The target is the addiction module toxin RelE from Bacillales.

Target sequence: MSKQKYESEFHPKFFDTLDDATDHMTEEEFSMFYELFEHERKILEKNPYNNSRECKYGILREKGFRTMTFHSKLPKNGTGDMRIIFEVNEETKIVFYFAVGKRINERPRPADDIYSKAENMLKESQWNNN

Starting binder, the first template: KMSENLKKFKVMLSVFLKFGVEGVDVERLMEMLKQGTSFEDIVNEVMPDASPEEKEEALREVERELAAQ

Here is the predicted structure of the unmutated complex.
Amino acid sequence: MSKQKYESEFHPKFFDTLDDATDHMTEEEFSMFYELFEHERKILEKNPYNNSRECKYGILREKGFRTMTFHSKLPKNGTGDMRIIFEVNEETKIVFYFAVGKRINERPRPADDIYSKAENMLKESQWNNN
Amino acid sequence: KMSENLKKFKVMLSVFLKFGVEGVDVERLMEMLKQGTSFEDIVNEVMPDASPEEKEEALREVERELAAQ
Repeated sequence: MSKQKYESEFHPKFFDTLDDATDHMTEEEFSMFYELFEHERKILEKNPYNNSRECKYGILREKGFRTMTFHSKLPKNGTGDMRIIFEVNEETKIVFYFAVGKRINERPRPADDIYSKAENMLKESQWNNN
Repeated sequence: KMSENLKKFKVMLSVFLKFGVEGVDVERLMEMLKQGTSFEDIVNEVMPDASPEEKEEALREVERELAAQ
């Protein structure tokens, strides 16, 4: 359908996070990943709240970011291994895609975990925005 | 395995995403890249309703991102 409720915009470094998350993949793996990723993105554009949640901790929570879980491959087993981190601007009806990547649920949280990467990106933006 | 075609594939998909292109046939795109289809021809097939100016902008972005590799 041509009537989507929300438009998409992307943080300048979003595609760097996408590339980082997929740098180990073969062509076949990336093709499957991209189809799953686009499917989830279309769900967000129709309703960014229904299948996502608010980020729970730290600066991502404080700044009002949301997260959506998805699977990087088929068949889907257990909890999805990937996250899309985004925010919603209701005045403009834009889903703003901040970062995407793999959740590494270890303690202490590794630097390669998607939430660690997103937090670092956000701290850099604060720096640049003064 | 990271092939030259996979690199082009990721760049073109990211550009199409930036330009709001919906429903990109991922298998067809990879097939075109493997066949050596020019970026101009791919953009024309994937963005058939885009203006000549939009197609040129997309092509410039593909070339810019590939050069940044």

Every structure and every binding outcome described here is a computed prediction, not a measurement.

Problem: Three leucines on the binder's first helix change together: leucine 6 to glutamine, leucine 13 to alanine and leucine 17 to isoleucine. Does the modelled interface gain or lose?

Solution: It deteriorates, and the template stays as it was. In the template, Leu6 packs against the target's Glu27 and Phe30, Leu13 against Phe30 and Tyr34, and Leu17 against Phe10, Phe15 and Arg41. The variant has no reliably predicted placement, so its new contacts cannot be read. Polar Gln6 probably suits the neighborhood of Phe30 less well than leucine, but the three changes cannot be separated.

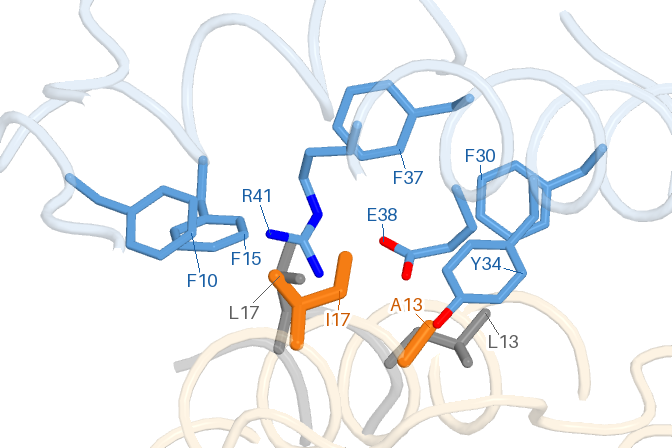
Close-up of leucine 13 to alanine and leucine 17 to isoleucine, with the old side chains gray, the new ones orange, and target residues including Phe15, Phe30 and Tyr34 blue. Here and below, any dashes link polar atoms that lie close in one sampled model; the description keeps to bonds found in a majority of the models.

Problem: Now one change stands alone, again on helix 1: lysine 10 to tyrosine. Can an aromatic ring take over from a charged chain?

Solution: The variant ranks worse in the computed comparison, so Lys10 is kept. Lys10 forms a salt bridge with the target's Asp19, hydrogen-bonds to Thr22 and packs on Phe30. Tyrosine has no positive charge to offer Asp19, which likely contributes to the loss. The prediction does not settle on a pose for the variant, so nothing firmer can be said about Tyr10 itself.

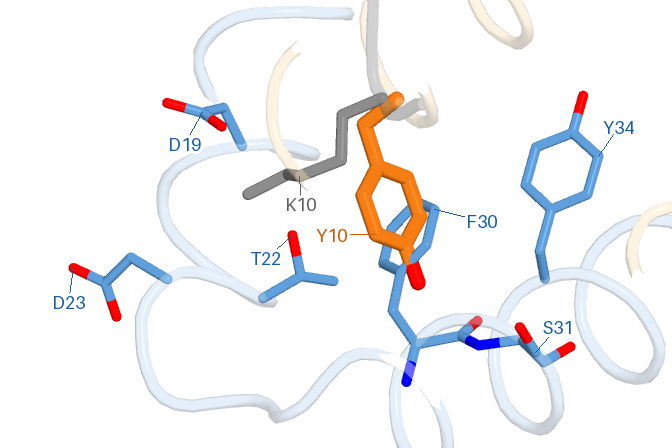
Lysine 10 to tyrosine, with the variant laid onto the earlier design's pose, near the target's Asp19, Thr22 and Phe30.

Problem: At the binder's second helix, consider valine 26 to isoleucine, which adds a single carbon to a nonpolar side chain. How much does it matter?

Solution: Hardly at all: the modelled interface is about as good as before, and the template keeps its valine. Val26 packs on Ser31, Tyr34 and Glu35 of a target helix. Ile26 still packs on Ser31 and Tyr34 but no longer on Glu35. The two side chains are similar in size and character, which probably explains the small effect.

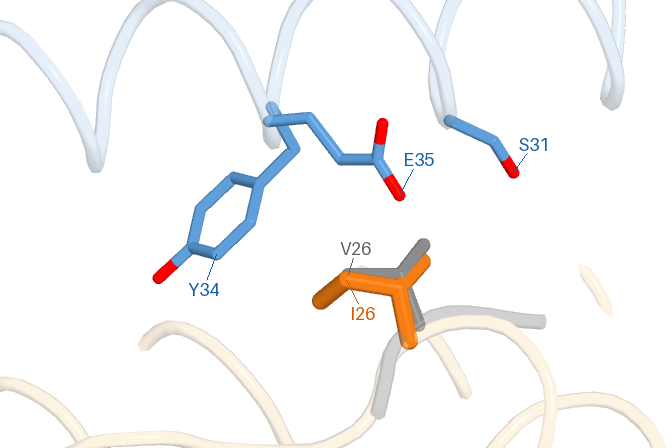
Valine 26 to isoleucine beside the target's Ser31, Tyr34 and Glu35.

Problem: Three helix 1 changes arrive together: serine 3 to asparagine, lysine 10 to asparagine and serine 14 to methionine. What is the combined effect?

Solution: Together they are predicted to destabilize the complex, and none is carried forward. Ser3 has no lasting contact with the target, while Ser14 packs on Phe15 and Lys10 holds its salt bridge with Asp19. Asparagine is neutral, so the charge pairing at position 10 is no longer available; that is a plausible part of the loss. No dependable pose emerges to show what Met14 does.

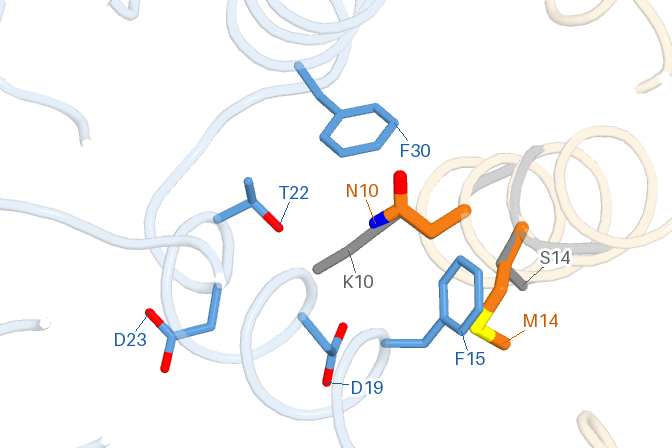
Lysine 10 to asparagine and serine 14 to methionine, with the variant laid onto the earlier design's pose, near the target's Phe15, Asp19 and Thr22.

Problem: Take lysine 1 to proline in the loop before helix 1, with leucine 6 to glutamine and phenylalanine 9 to tyrosine on the helix. Does this set help?

Solution: No; the variant ranks worse by prediction, and the template is unchanged. Lys1 makes no steady contact with the target, but Leu6 packs on Glu27 and Phe30, and Phe9 also packs on Phe30. Both helix changes add polarity beside that aromatic residue, a likely handicap. The variant's placement is too uncertain to reveal its contacts or divide the blame.

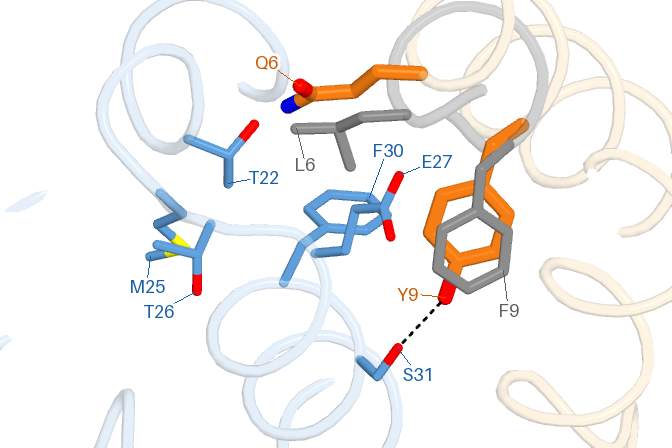
Leucine 6 to glutamine and phenylalanine 9 to tyrosine, near the target's Met25, Glu27 and Phe30.

Problem: This time helix 1 becomes greasier: methionine 2 to tyrosine, leucine 6 to isoleucine and lysine 10 to leucine. Is extra nonpolar surface a benefit here?

Solution: The modelled interface deteriorates, so all three original residues remain. Met2 has no steady target contact to lose. Leu6 packs on Glu27 and Phe30, and isoleucine is a mild substitute for it, whereas Leu10 cannot replace the charge that Lys10 presents to Asp19. That missing charge may matter, though the grouped changes and the lack of a trustworthy pose leave the cause open.

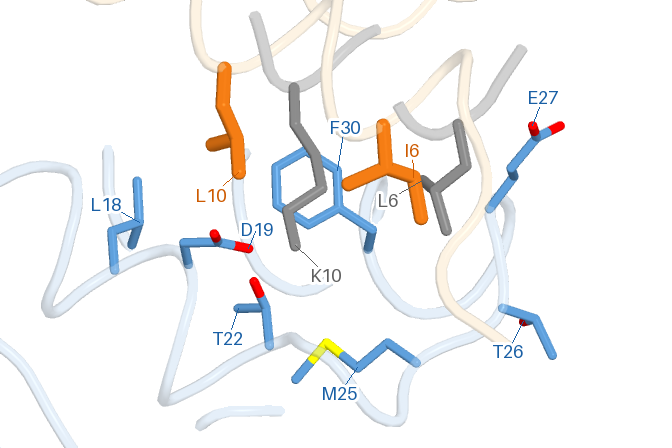
Leucine 6 to isoleucine and lysine 10 to leucine, near the target's Asp19, Thr22, Glu27 and Phe30.

Problem: Aromatic side chains now fill three helix 1 positions: phenylalanine 9 to tryptophan, lysine 10 to tyrosine and leucine 13 to phenylalanine. Do larger rings strengthen the contact?

Solution: They are predicted to weaken it, and the template again stands. Phe9 and Leu13 already pack on the target's Phe30, with Leu13 also reaching Tyr34. Tyr10 gives up the positive charge facing Asp19, and the same change ranks worse on its own, so it probably contributes here too. Whether Trp9 or Phe13 adds to the harm cannot be told, as the variant has no clear pose.

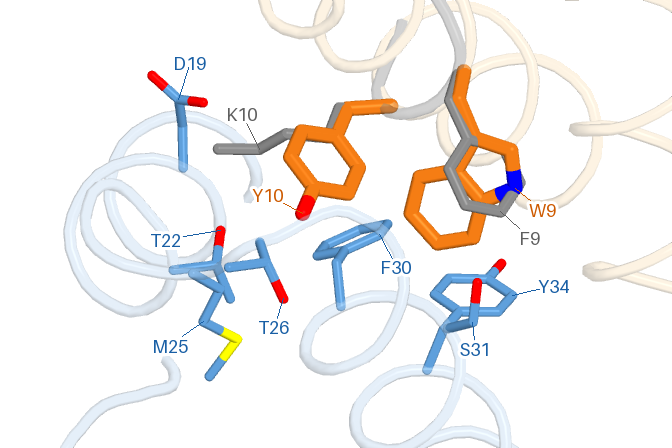
Phenylalanine 9 to tryptophan and lysine 10 to tyrosine, with the variant laid onto the earlier design's pose, near the target's Asp19, Thr22 and Phe30.

Problem: In the loop after helix 1, glutamate 22 to glutamine removes a negative charge. Is that charge needed?

Solution: Apparently not: the variant ranks about level with the template, which keeps Glu22. The glutamate packs on and forms a salt bridge with the target's Lys42, but it also sits near Glu45, a residue of like charge. Gln22 loses the salt bridge and hydrogen-bonds to Glu45 instead. One attraction lost and one repulsion relieved may roughly cancel.

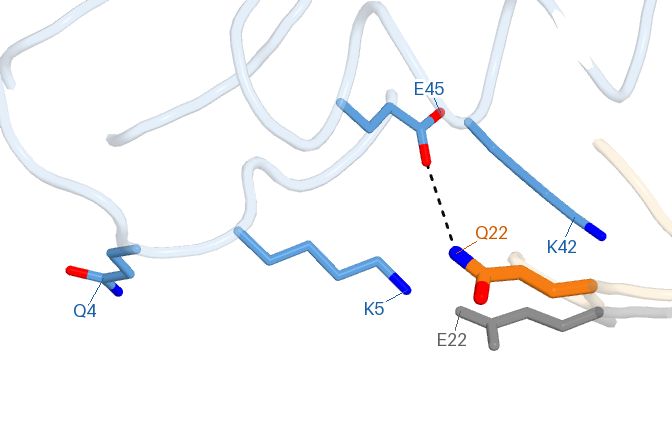
Glutamate 22 to glutamine, near the target's Lys42 and Glu45.

Problem: At the very start of the binder, lysine 1 to histidine swaps one side chain for a quite different one. Does the interface notice?

Solution: The prediction shows no real change, and Lys1 is retained. Neither lysine nor histidine makes a steady contact with the target, so a neutral result is what one would expect from a position outside the interface.

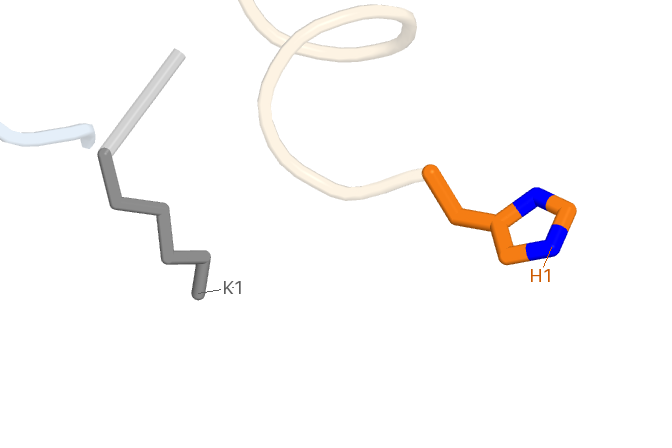
Lysine 1 to histidine, with the old binder laid onto the new pose and no target residue close enough to be drawn.

Problem: Three changes spread across the binder: leucine 13 to glycine on helix 1, glutamate 27 to tyrosine on helix 2 and glutamate 65 to arginine on helix 4. What happens when they are combined?

Solution: The modelled interface improves by a large margin, and all three changes enter the template. Gly13 loses the packing on Phe30 and only grazes Tyr34. Tyr27, like the glutamate before it, has no steady target contact. Arg65 gains a salt bridge with the target's Asp19, a sensible pairing of opposite charges. Lys10 gives up its own bridge to Asp19, and its side chain instead hydrogen-bonds to the backbone of Thr22 and Asp23. The new charge pair may help, but no single change can claim the gain.

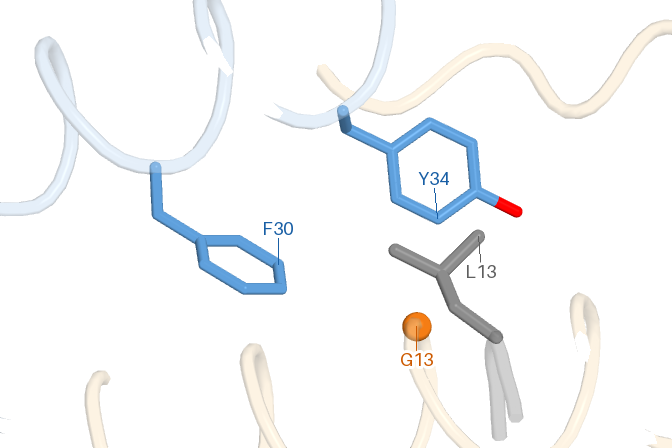
Leucine 13 to glycine, near the target's Phe30 and Tyr34.

Problem: On the updated template, helix 1 takes methionine 2 to valine, leucine 6 to phenylalanine and leucine 17 to phenylalanine. Will two added rings pay off?

Solution: The variant ranks worse in the predictions, so none is kept. Yet contacts increase: Phe6 reaches Met25, Thr26, Glu27 and Phe30, where Leu6 packed only on Glu27, and Phe17 adds Phe10 and Arg41 to the leucine's contacts with Phe15, Tyr34, Phe37 and Glu38. Elsewhere, Phe9 loses its packing on Glu27, and Lys10 loses hydrogen bonds to the backbone of Asp23 and Met25. Those losses may count, but the contacts do not fully explain the result.

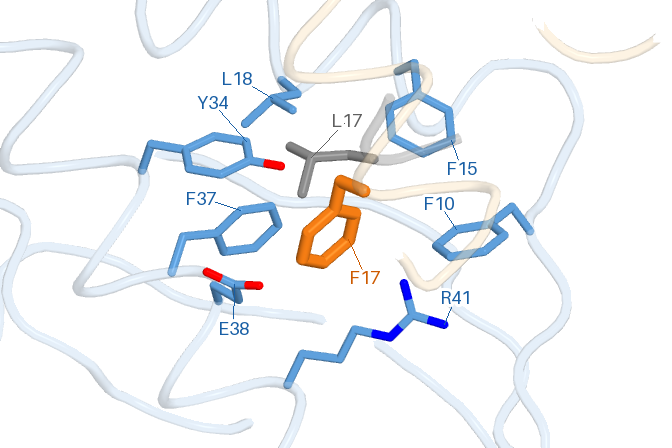
Leucine 17 to phenylalanine, near the target's Phe10, Phe15, Tyr34 and Arg41.

Problem: Near the end of helix 1, lysine 18 to asparagine is tried alone. Is the longer, charged side chain worth keeping?

Solution: Yes, by this prediction: the change strongly destabilizes the modelled complex, and Lys18 stays. The lysine packs on the target's Phe15, while the shorter asparagine makes no steady contact. Lost reach is a reasonable explanation in part. Contacts at Phe9 and Lys10 also shift, however, and the loss of one packing contact does not obviously account for so large a drop.

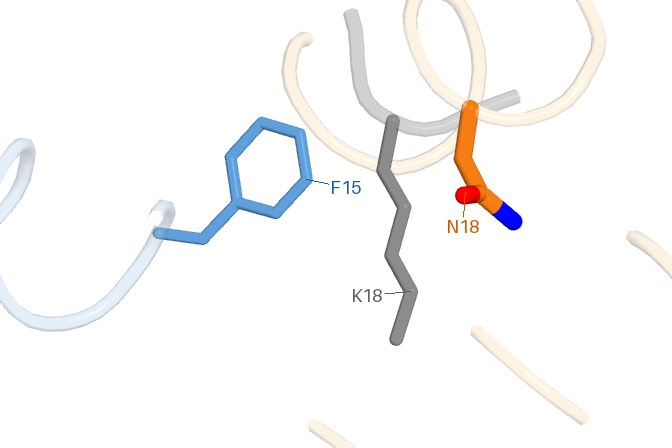
Lysine 18 to asparagine beside the target's Phe15.

Problem: Helix 1 next receives lysine 10 to glutamate, serine 14 to tyrosine and leucine 17 to valine. How does the target respond to this mixture?

Solution: Very poorly in the model: the variant ranks far worse, and the template is untouched. Lys10's side chain hydrogen-bonds to the backbone of Thr22, Asp23 and Met25, and the residue packs on Met25 and Phe30. Glutamate brings negative charge near the acidic Asp19 and Asp23, a likely source of repulsion. Ser14 has only slight contact with the target, whereas Leu17 packs widely; without a firm pose, their replacements cannot be judged separately.

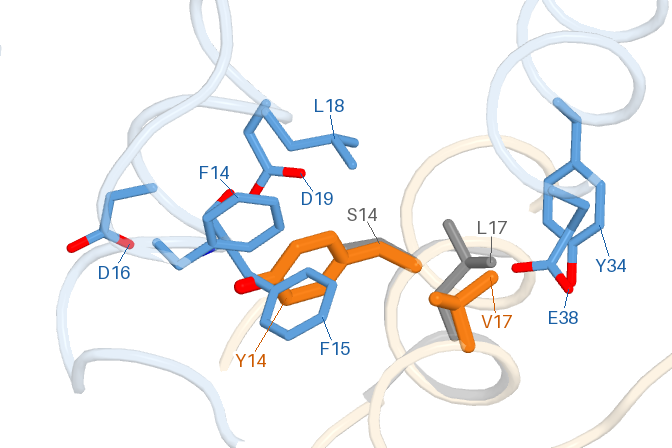
Serine 14 to tyrosine and leucine 17 to valine, with the variant laid onto the earlier design's pose, near the target's Phe15, Leu18, Asp19 and Tyr34.

Problem: On helix 2, methionine 30 to alanine trims a long side chain to a single methyl group. Is the lost bulk missed?

Solution: Quite the reverse: the modelled interface improves greatly, and Ala30 joins the template. Both Met30 and Ala30 pack on the target's Glu27. This was the only change, so the predicted gain belongs to it, but the listed contacts do not show why it is so large.

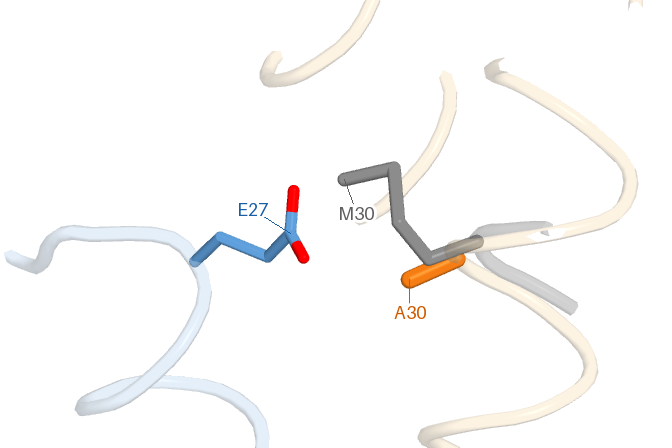
Methionine 30 to alanine beside the target's Glu27.

Problem: With Ala30 in place, consider leucine 6 to methionine on helix 1, plus valine 26 to methionine and lysine 34 to arginine on helix 2. Do these conservative-looking changes add anything?

Solution: They are predicted to destabilize the complex, and the template does not move. Met6 keeps the leucine's contacts with Thr26 and Glu27 and adds Phe30. Met26 gains Phe30 but loses Glu35, while Arg34 preserves the salt bridge with the target's Glu27. Lys10 meanwhile loses hydrogen bonds to the backbone of Asp23 and Met25, which may be part of the cost.

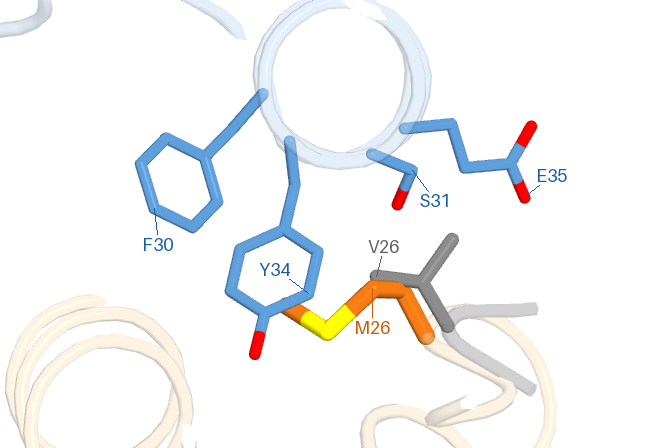
Valine 26 to methionine, near the target's Phe30, Ser31, Tyr34 and Glu35.

Problem: Three more helix 1 positions change: leucine 6 to threonine, phenylalanine 16 to isoleucine and lysine 18 to leucine. Can better packing at one end offset a smaller residue at the other?

Solution: Not in the model, where the variant ranks far worse and is set aside. Thr6 has only a faint contact with Glu27, where Leu6 packed on both Thr26 and Glu27. Residue 16 touches Tyr34 lightly in either form. Leu18 still packs on Phe15 and adds Phe10, but Leu17 loses Phe15 and Val24 loses Tyr34. Less nonpolar bulk at position 6 may contribute to the decline.

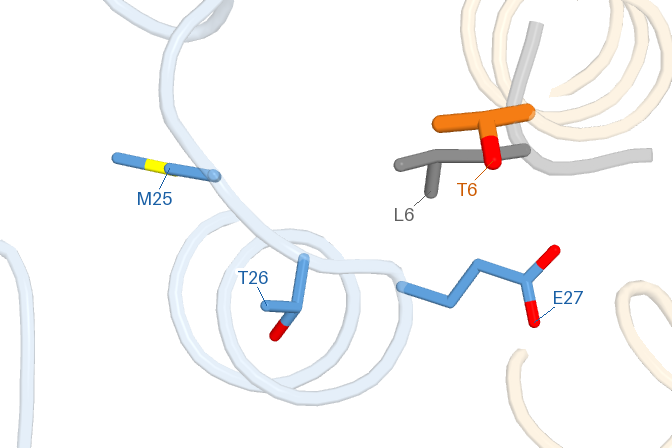
Leucine 6 to threonine, near the target's Met25, Thr26 and Glu27.

Problem: Finally, valine 24 to alanine in the loop before helix 2 joins valine 26 to methionine and lysine 34 to arginine. Where does this leave the interface?

Solution: It deteriorates in the prediction, and the template keeps all three residues. Ala24 still packs on Tyr34, and Arg34 still bridges to the target's Glu27. Met26 again trades Glu35 for Phe30, and the binder's Tyr27 loses its packing on Ser31. Glu22 gains a salt bridge with Lys42, evidently without rescuing the variant. The contacts do not identify a single cause.

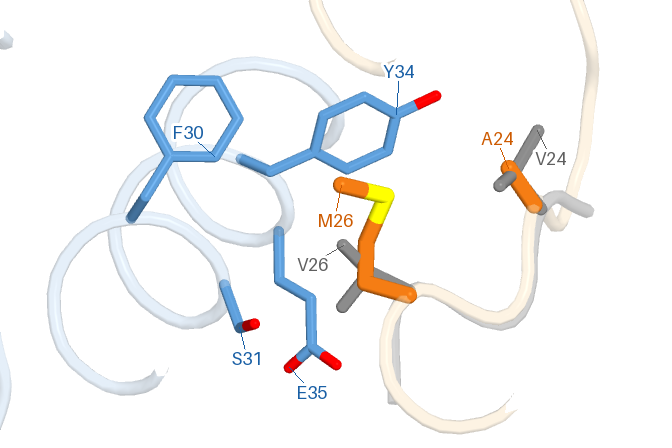
Valine 24 to alanine and valine 26 to methionine, near the target's Phe30, Ser31, Tyr34 and Glu35.

The overall best design is the starting binder with leucine 13 to glycine, glutamate 27 to tyrosine, glutamate 65 to arginine and methionine 30 to alanine. It ranks far better than the start, with a confidently predicted interface.

Final binder sequence: KMSENLKKFKVMGSVFLKFGVEGVDVYRLAEMLKQGTSFEDIVNEVMPDASPEEKEEALREVERRLAAQ

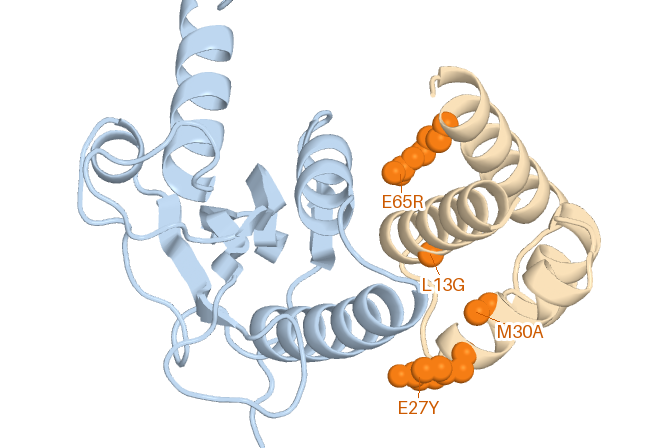
The whole final complex, with the target pale blue, the binder pale orange, and the side chains that differ from the start shown as orange spheres.

What does this target want from a binder? The predictions favor a helix 1 with nonpolar residues at 6, 9 and 17, facing Thr26, Glu27, Phe30, Phe15, Tyr34 and Phe37. Leucine at 6 and 17 and phenylalanine at 9 outrank every set containing a replacement, though none was tested alone. Bigger is not reliably better, even when it adds contacts.

Position 10 favors lysine, whose side chain hydrogen-bonds to the target's backbone near acidic residues. Tyrosine ranks worse there by itself; asparagine, leucine and glutamate appear only in losing groups. Lysine also suits position 18, where asparagine alone is strongly unfavorable. Arginine at 65 offers a charge partner for Asp19, but its benefit is not separated from those of Gly13 and Tyr27.

On helix 2, alanine at 30 is clearly favored over methionine. Valine or isoleucine serves at 26, while methionine there appears only in losing groups. Lysine at 34 pairs with the target's Glu27; arginine keeps that pairing, but its own effect is unresolved. Positions 1 and 22 tolerate the changes tried. The predictions advise against giving up Lys10 or Lys18, and against judging a change by its number of contacts alone.